# Changing a nanobody against a cupin protein, step by step

The target was a (S)-ureidoglycine aminohydrolase cupin domain-containing protein from Pucciniomycotina.

Target sequence: MPGLELAKDAVHQHKLTTLTATAAIDDVFASDDAVKPISGGVFTVTAGDDLLKYTYHYDELKVILEGTIVLEDADSGNKLEATAGDIINIKKGTTVIFSSPDAGRAFYVGQRKLRDF

Starting nanobody, numbered sequentially along the chain: QVQLAETGGGLVQPGGARTLSCAASESISNFQILGWYRQAPGKPRELVAEIKVGGRTNYGDSLKGRFTISRDNAANTVNLQMNNLAPEDTALYYCNAKRYRGGELVDYWGQGTQVTVSS

Nothing was measured in the lab: every structure and every outcome was a computed prediction.

## Step 1: Y100R+R101S

The starting nanobody was the first template, the best design so far, and had no reliably modelled position on the target. Y100R+R101S removed an aromatic ring from its third binding loop, CDR3, and shifted a positive charge by one residue. Versus the template, the variant was predicted to bind worse. Its placement was also uncertain, so contacts offered no explanation.

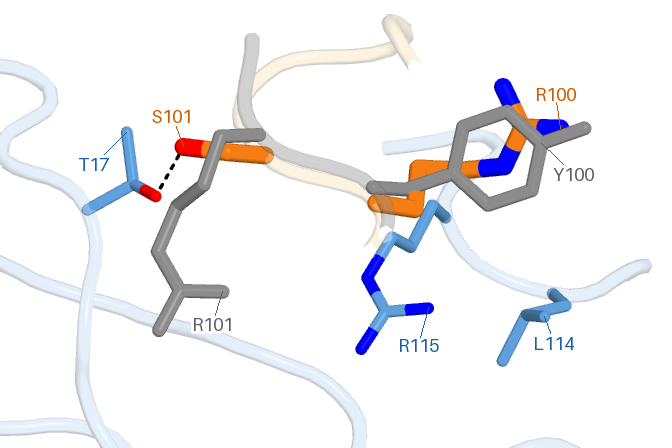
Y100R+R101S near target T17, L114 and R115, with the old binder laid onto the new pose, old side chains gray, new ones orange and target residues blue. In every panel, a dashed line is a polar contact in that particular model; some don't hold up in repeat predictions, and the text doesn't count them.

## Step 2: G103A

G103A added a methyl group to a flexible CDR3 glycine with no established partner. The change weakened predicted binding. Alanine restricts a backbone more than glycine does, but without a trustworthy pose its role here was unclear.

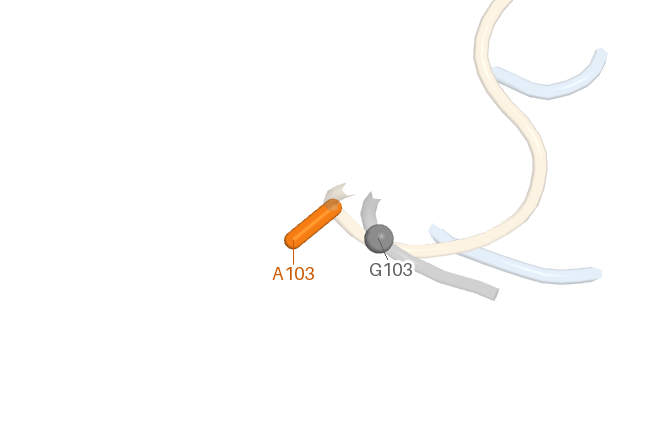
G103A, with the old binder laid onto the new pose and no target residue close enough to draw.

## Step 3: Y100D

Y100D replaced the CDR3 tyrosine, whose contacts were unknown, with a short acidic side chain. Carrying it, the binder was expected to attach less firmly, and no clear pose emerged. Neither charge tried at this position had helped.

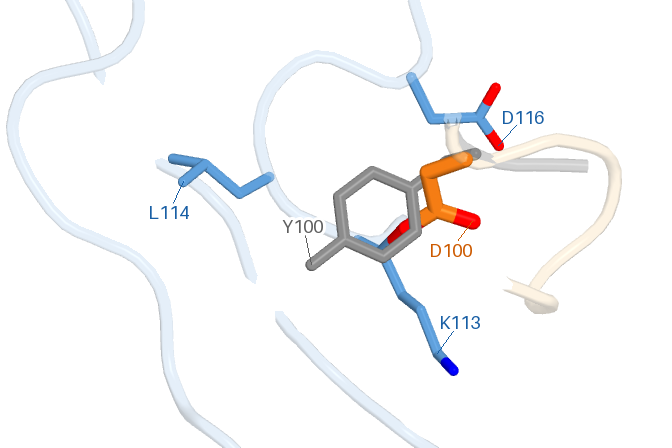
Y100D near target K113, L114 and D116, with the old binder laid onto the new pose.

## Step 4: Q32L+Y100F

Q32L+Y100F removed a polar amide from CDR1 and a hydroxyl from CDR3, neither with known partners. Against the template, this more hydrophobic binder was predicted to bind worse. It had no dependable placement, and the two changes could not be judged separately.

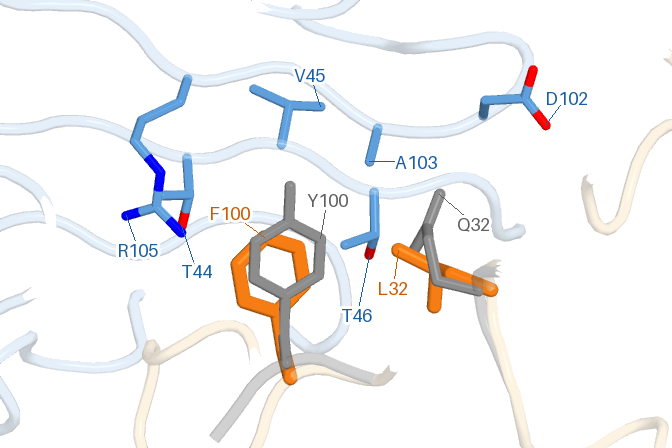
Q32L+Y100F near target T44, V45, T46 and R105, with the old binder laid onto the new pose.

## Step 5: S29M+R101L+G102F+G103K

This step put methionine in CDR1 and rebuilt three consecutive CDR3 residues, all without established contacts. The set weakened computed binding, and the pose stayed unresolved. Losing two glycines may have restricted the loop, though nothing isolated that effect.

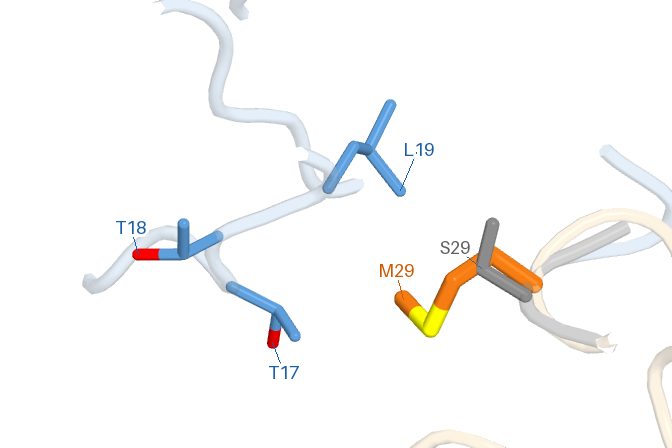
S29M near target T17, T18 and L19, with the old binder laid onto the new pose.

## Step 6: F31W

F31W enlarged an aromatic side chain in CDR1 that had no known partner. With tryptophan there, the binder was predicted to hold the target less firmly. The larger ring brought no convincing interface to explain the result.

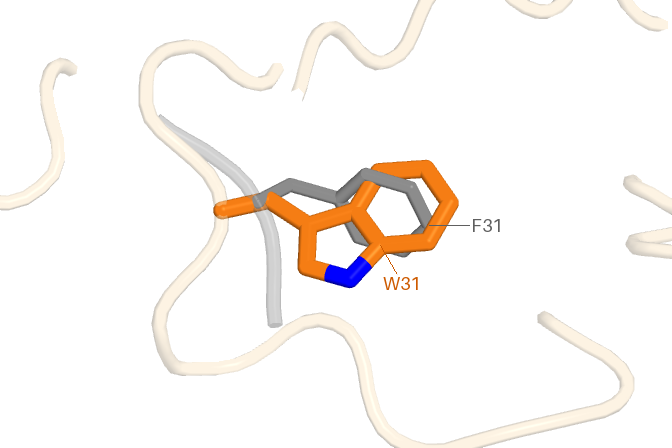
F31W, with the old binder laid onto the new pose and no target residue within drawing range.

## Step 7: S27T+S29G+R99L+G102T

These changes altered two CDR1 serines and replaced an arginine and a glycine in CDR3, none with assignable contacts. Compared with the template, the variant was predicted to bind worse. It too lacked a credible pose, and the starting sequence remained the template.

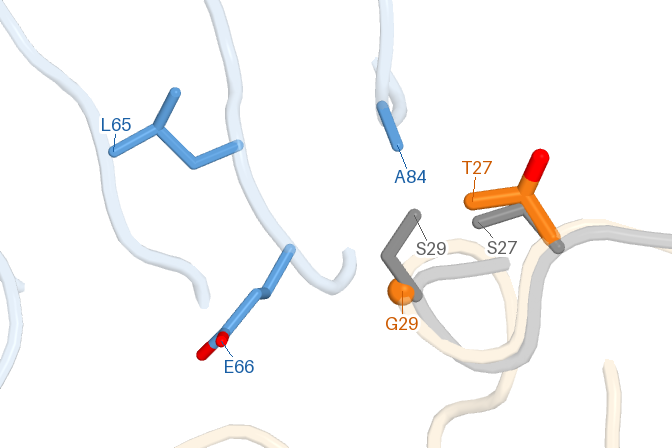
S27T+S29G near target L65, E66 and A84, with the old binder laid onto the new pose.

## Step 8: Y100F

Y100F, now alone, removed just the hydroxyl from the CDR3 tyrosine, still without known contacts. It greatly improved predicted binding and became the template.

A well-defined pose appeared, with binder F100 nestled against target L19, T20, L52 and Y54. This largely hydrophobic patch probably suited a plain ring better than one whose hydroxyl needed a hydrogen-bond partner, or the charged side chains tried earlier.

The pose also suggested why the same change had not helped in step 4. Binder Q32 hydrogen-bonded to the backbone of target L51 and K53, which a leucine side chain cannot do.

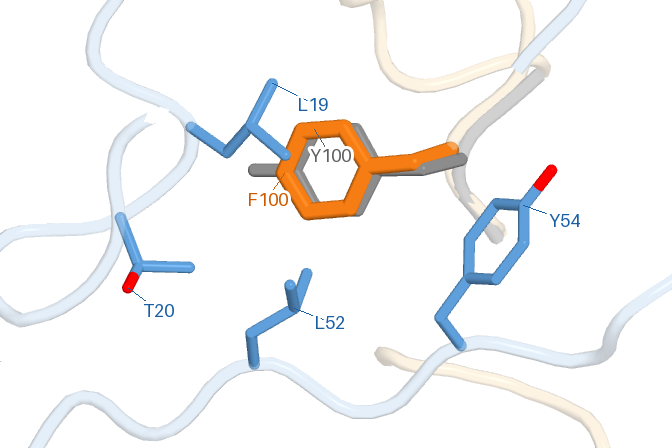
Y100F with target L19, T20, L52 and Y54.

## Step 9: S27E+S29Q+N30D+Q32N

Four CDR1 residues changed together. Binder S27 had grazed target D75, while S29 hydrogen-bonded to D75 and, through its own backbone, to target K53. Binder N30 had bonded to target T55 and T95, and Q32 to the backbone of target L51 and K53.

Carrying these changes, the binder was expected to attach far less firmly, and the pose was lost. The shorter N32 may have fallen short of its partners, and the new acids may have been repelled by target D75. No single cause was isolated.

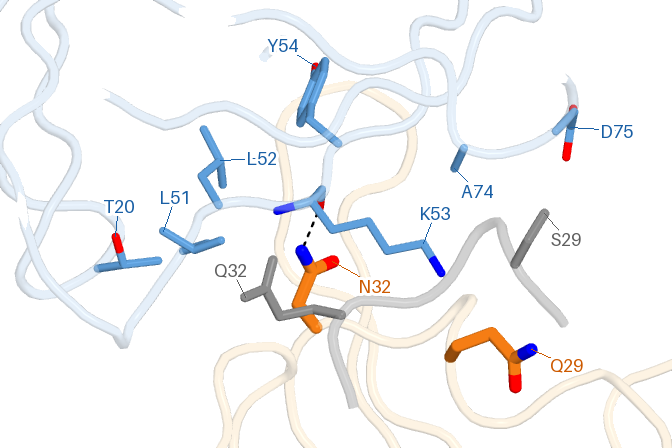
Q32N+S29Q with target L51, K53, Y54 and D75.

## Step 10: S27R+F100A+R101A+G103S

Binder F100 had covered the hydrophobic patch. The other three made only glancing contacts: S27 with target D75, R101 with target H57, D116 and F117, and G103 with target L19 and F117. Versus the template, the variant was predicted to bind far worse, with no reliable placement. Losing the ring was the likeliest cause, since alanine could cover little of that patch, but the other changes may have contributed.

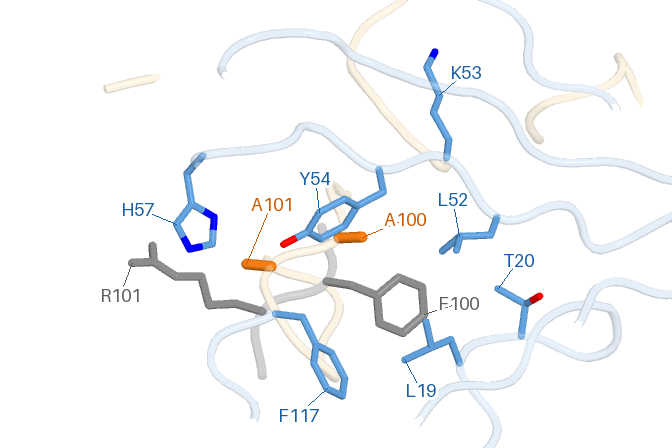
F100A+R101A with target L19, T20, L52, Y54, H57 and F117.

## Step 11: F100L+R101E

F100L traded the ring on the patch for a branched hydrophobic side chain, and R101E reversed a charge lying near target H57, D116 and F117. The pair sharply weakened predicted binding and left no clear pose. Leucine may have fitted less well than a flat ring, or glutamate may have been repelled by target D116.

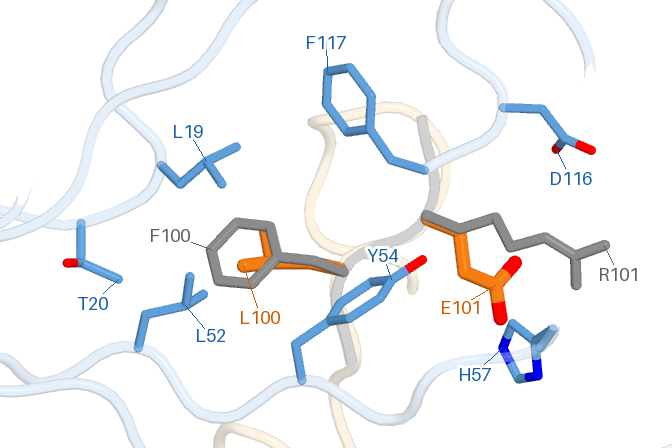
F100L+R101E with target L19, L52, Y54, D116 and F117.

## Step 12: I33T+G103A

Binder I33, in CDR1, had no persistent target contact, and G103 only brushed target L19 and F117. With I33T+G103A, the binder was predicted to attach more firmly, and it became the template.

T33 made no steady contact either, while A103 added a light touch on target T17. The methyl might have supplied a little packing or steadied CDR3, but these contacts hardly explained the gain, and neither change could take sole credit. G103A had lowered predicted binding in step 2, so its value probably depended on the surrounding sequence.

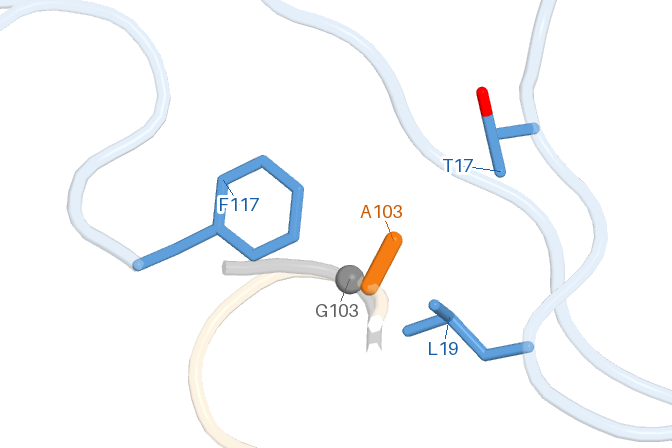
G103A with target T17, L19 and F117.

## Step 13: S29Y+F31N+R56L+G102N

Binder S29 had bonded to target K53 and D75, and F31 had skimmed K53. In CDR2, R56 had rested against target D49 and hydrogen-bonded to its backbone, while binder G102 shared a backbone-to-backbone bond with target F117.

Relative to the template, the variant was predicted to bind far worse, and its placement became uncertain. Leucine could not reproduce the arginine's hydrogen bond, and asparagine may have distorted the loop at 102, though neither effect was tested alone.

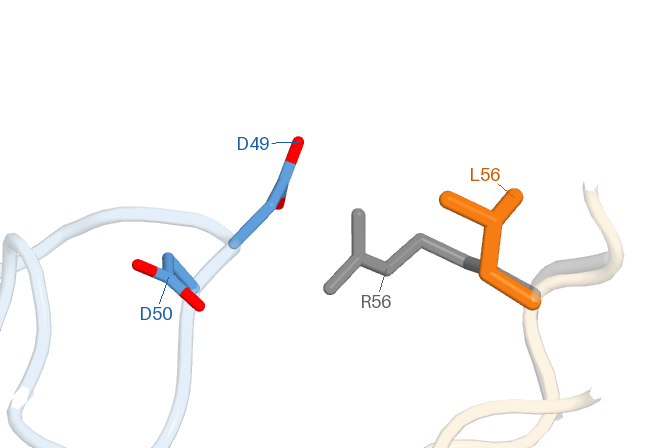
R56L near target D49 and D50, with the variant laid onto the earlier design's pose.

## Step 14: S29I+G55D

S29I removed the hydroxyl that bonded to target D75, and G55D put an acid at a CDR2 position with no steady contact. Together they greatly weakened computed binding, leaving no trustworthy pose. The lost bond or the added charge could have mattered, but the contacts did not settle it.

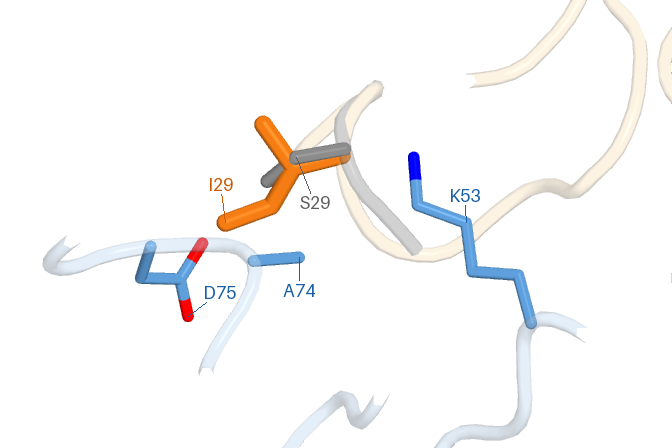
S29I near target K53, A74 and D75, with the variant laid onto the earlier design's pose.

## Step 15: S29I+G55D+R99I+E104D

The same pair, replacing the serine bonded to target K53 and D75 and the noncontacting glycine, now came with two CDR3 changes. Neither R99 nor E104 of the binder had touched the target consistently. Carrying all four, the binder was expected to attach more firmly, and this became the template.

Binder I29 kept the backbone bond to target K53 and packed against D75, so the serine hydroxyl was dispensable. I99 lightly touched target T55, while D55 and D104 made no lasting contacts. Elsewhere, binder G102 gained a backbone hydrogen bond to target Y54, and N30 lost its backbone bond to target T55.

Comparison with step 14 showed that R99I, E104D or both had reversed the outcome. With so little direct contact, they may have acted by adjusting the shape of CDR3.

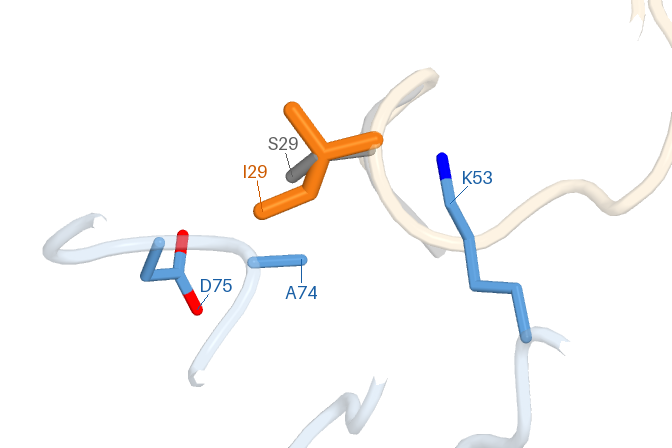
S29I with target K53, A74 and D75.

## Step 16: R56Y

R56Y replaced the CDR2 arginine that lay against target D49 and bonded to its backbone. Versus the template, it was predicted to bind far worse, and the defined pose disappeared. This single change isolated the importance of R56. A long, positive hydrogen-bond donor probably suited the acidic target loop containing D49 and D50 better than tyrosine did, or leucine in step 13.

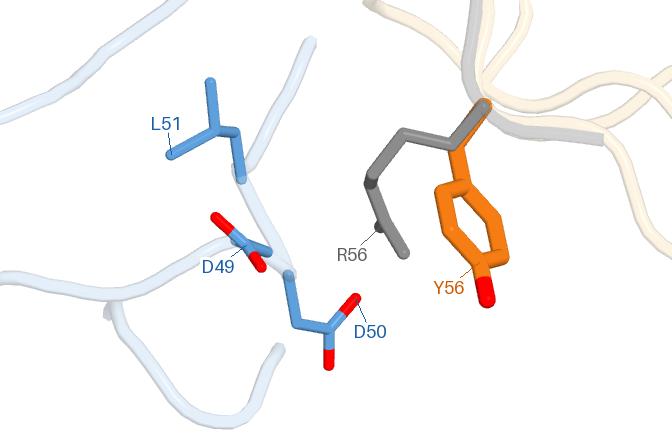
R56Y near target D49, D50 and L51, with the variant laid onto the earlier design's pose.

## Step 17: I29V+V53L+I99L+R101Y

Binder I29 had contacted target K53 and D75, and V53 in CDR2 had packed against target L51, K53 and I97. Binder I99 and R101 had only brushed target T55 and F117, respectively. The four changes sharply weakened predicted binding, and no reliable pose remained. Three were conservative, yet even the extra carbon of V53L might have crowded a snug contact. The responsible change could not be identified.

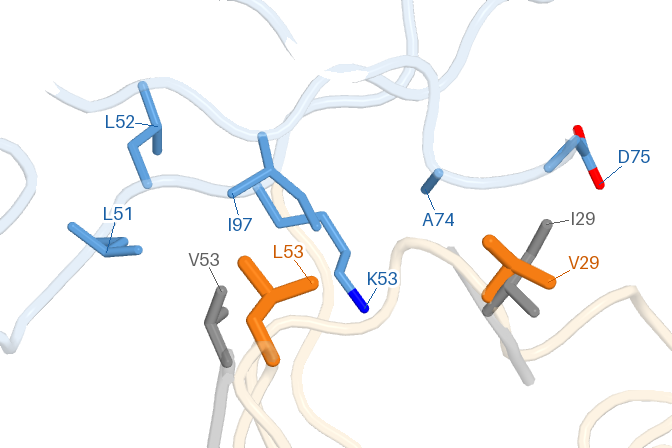
V53L+I29V near target L51, K53, D75 and I97, with the variant laid onto the earlier design's pose.

## The final design

The best design came from step 15 and carried S29I+I33T+G55D+R99I+Y100F+G103A+E104D. It had a confidently modelled interface and was predicted to bind far better than the start.

Final sequence: QVQLAETGGGLVQPGGARTLSCAASESIINFQTLGWYRQAPGKPRELVAEIKVGDRTNYGDSLKGRFTISRDNAANTVNLQMNNLAPEDTALYYCNAKIFRGADLVDYWGQGTQVTVSS

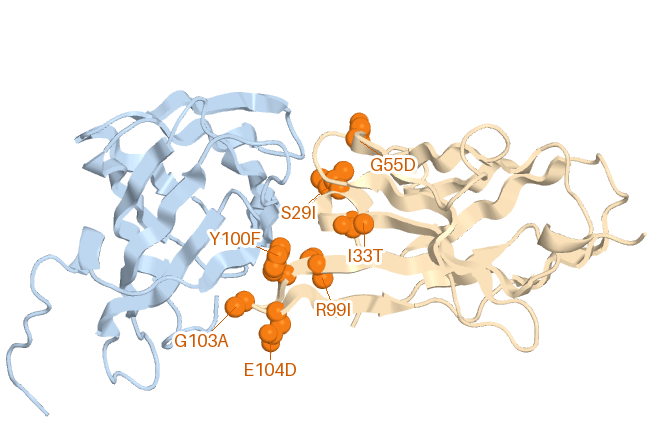
The whole final complex, with the target pale blue, the binder pale orange and side chains that differ from the start as orange spheres.

## What this target wants from a binder

Above all, the predictions favored phenylalanine at binder position 100, against target L19, T20, L52 and Y54. Beside it, they favored small residues: G102 bonded through its backbone to target Y54 and F117, and A103 packed on F117.

In CDR1, the favored arrangement used amides, with Q32 reaching the backbone of target L51 and K53, and N30 bonding to target T95. Position 29 offered its backbone to target K53 and accepted serine or, alongside the CDR3 changes of step 15, isoleucine. In CDR2, the predictions favored arginine at 56 beside target D49, and compact, hydrophobic V53 against target L51, K53 and I97. Binder framework R71 lay near the like-charged target K53, a possible repulsion that went untested.

The predictions argued most directly against tyrosine at binder positions 100 and 56, and leucine at 32. Charged or nonaromatic residues at 100, larger ones at 53 or 102, and added acids in CDR1 also appeared only in weaker predicted binders, although mostly in combinations that left their individual effects uncertain.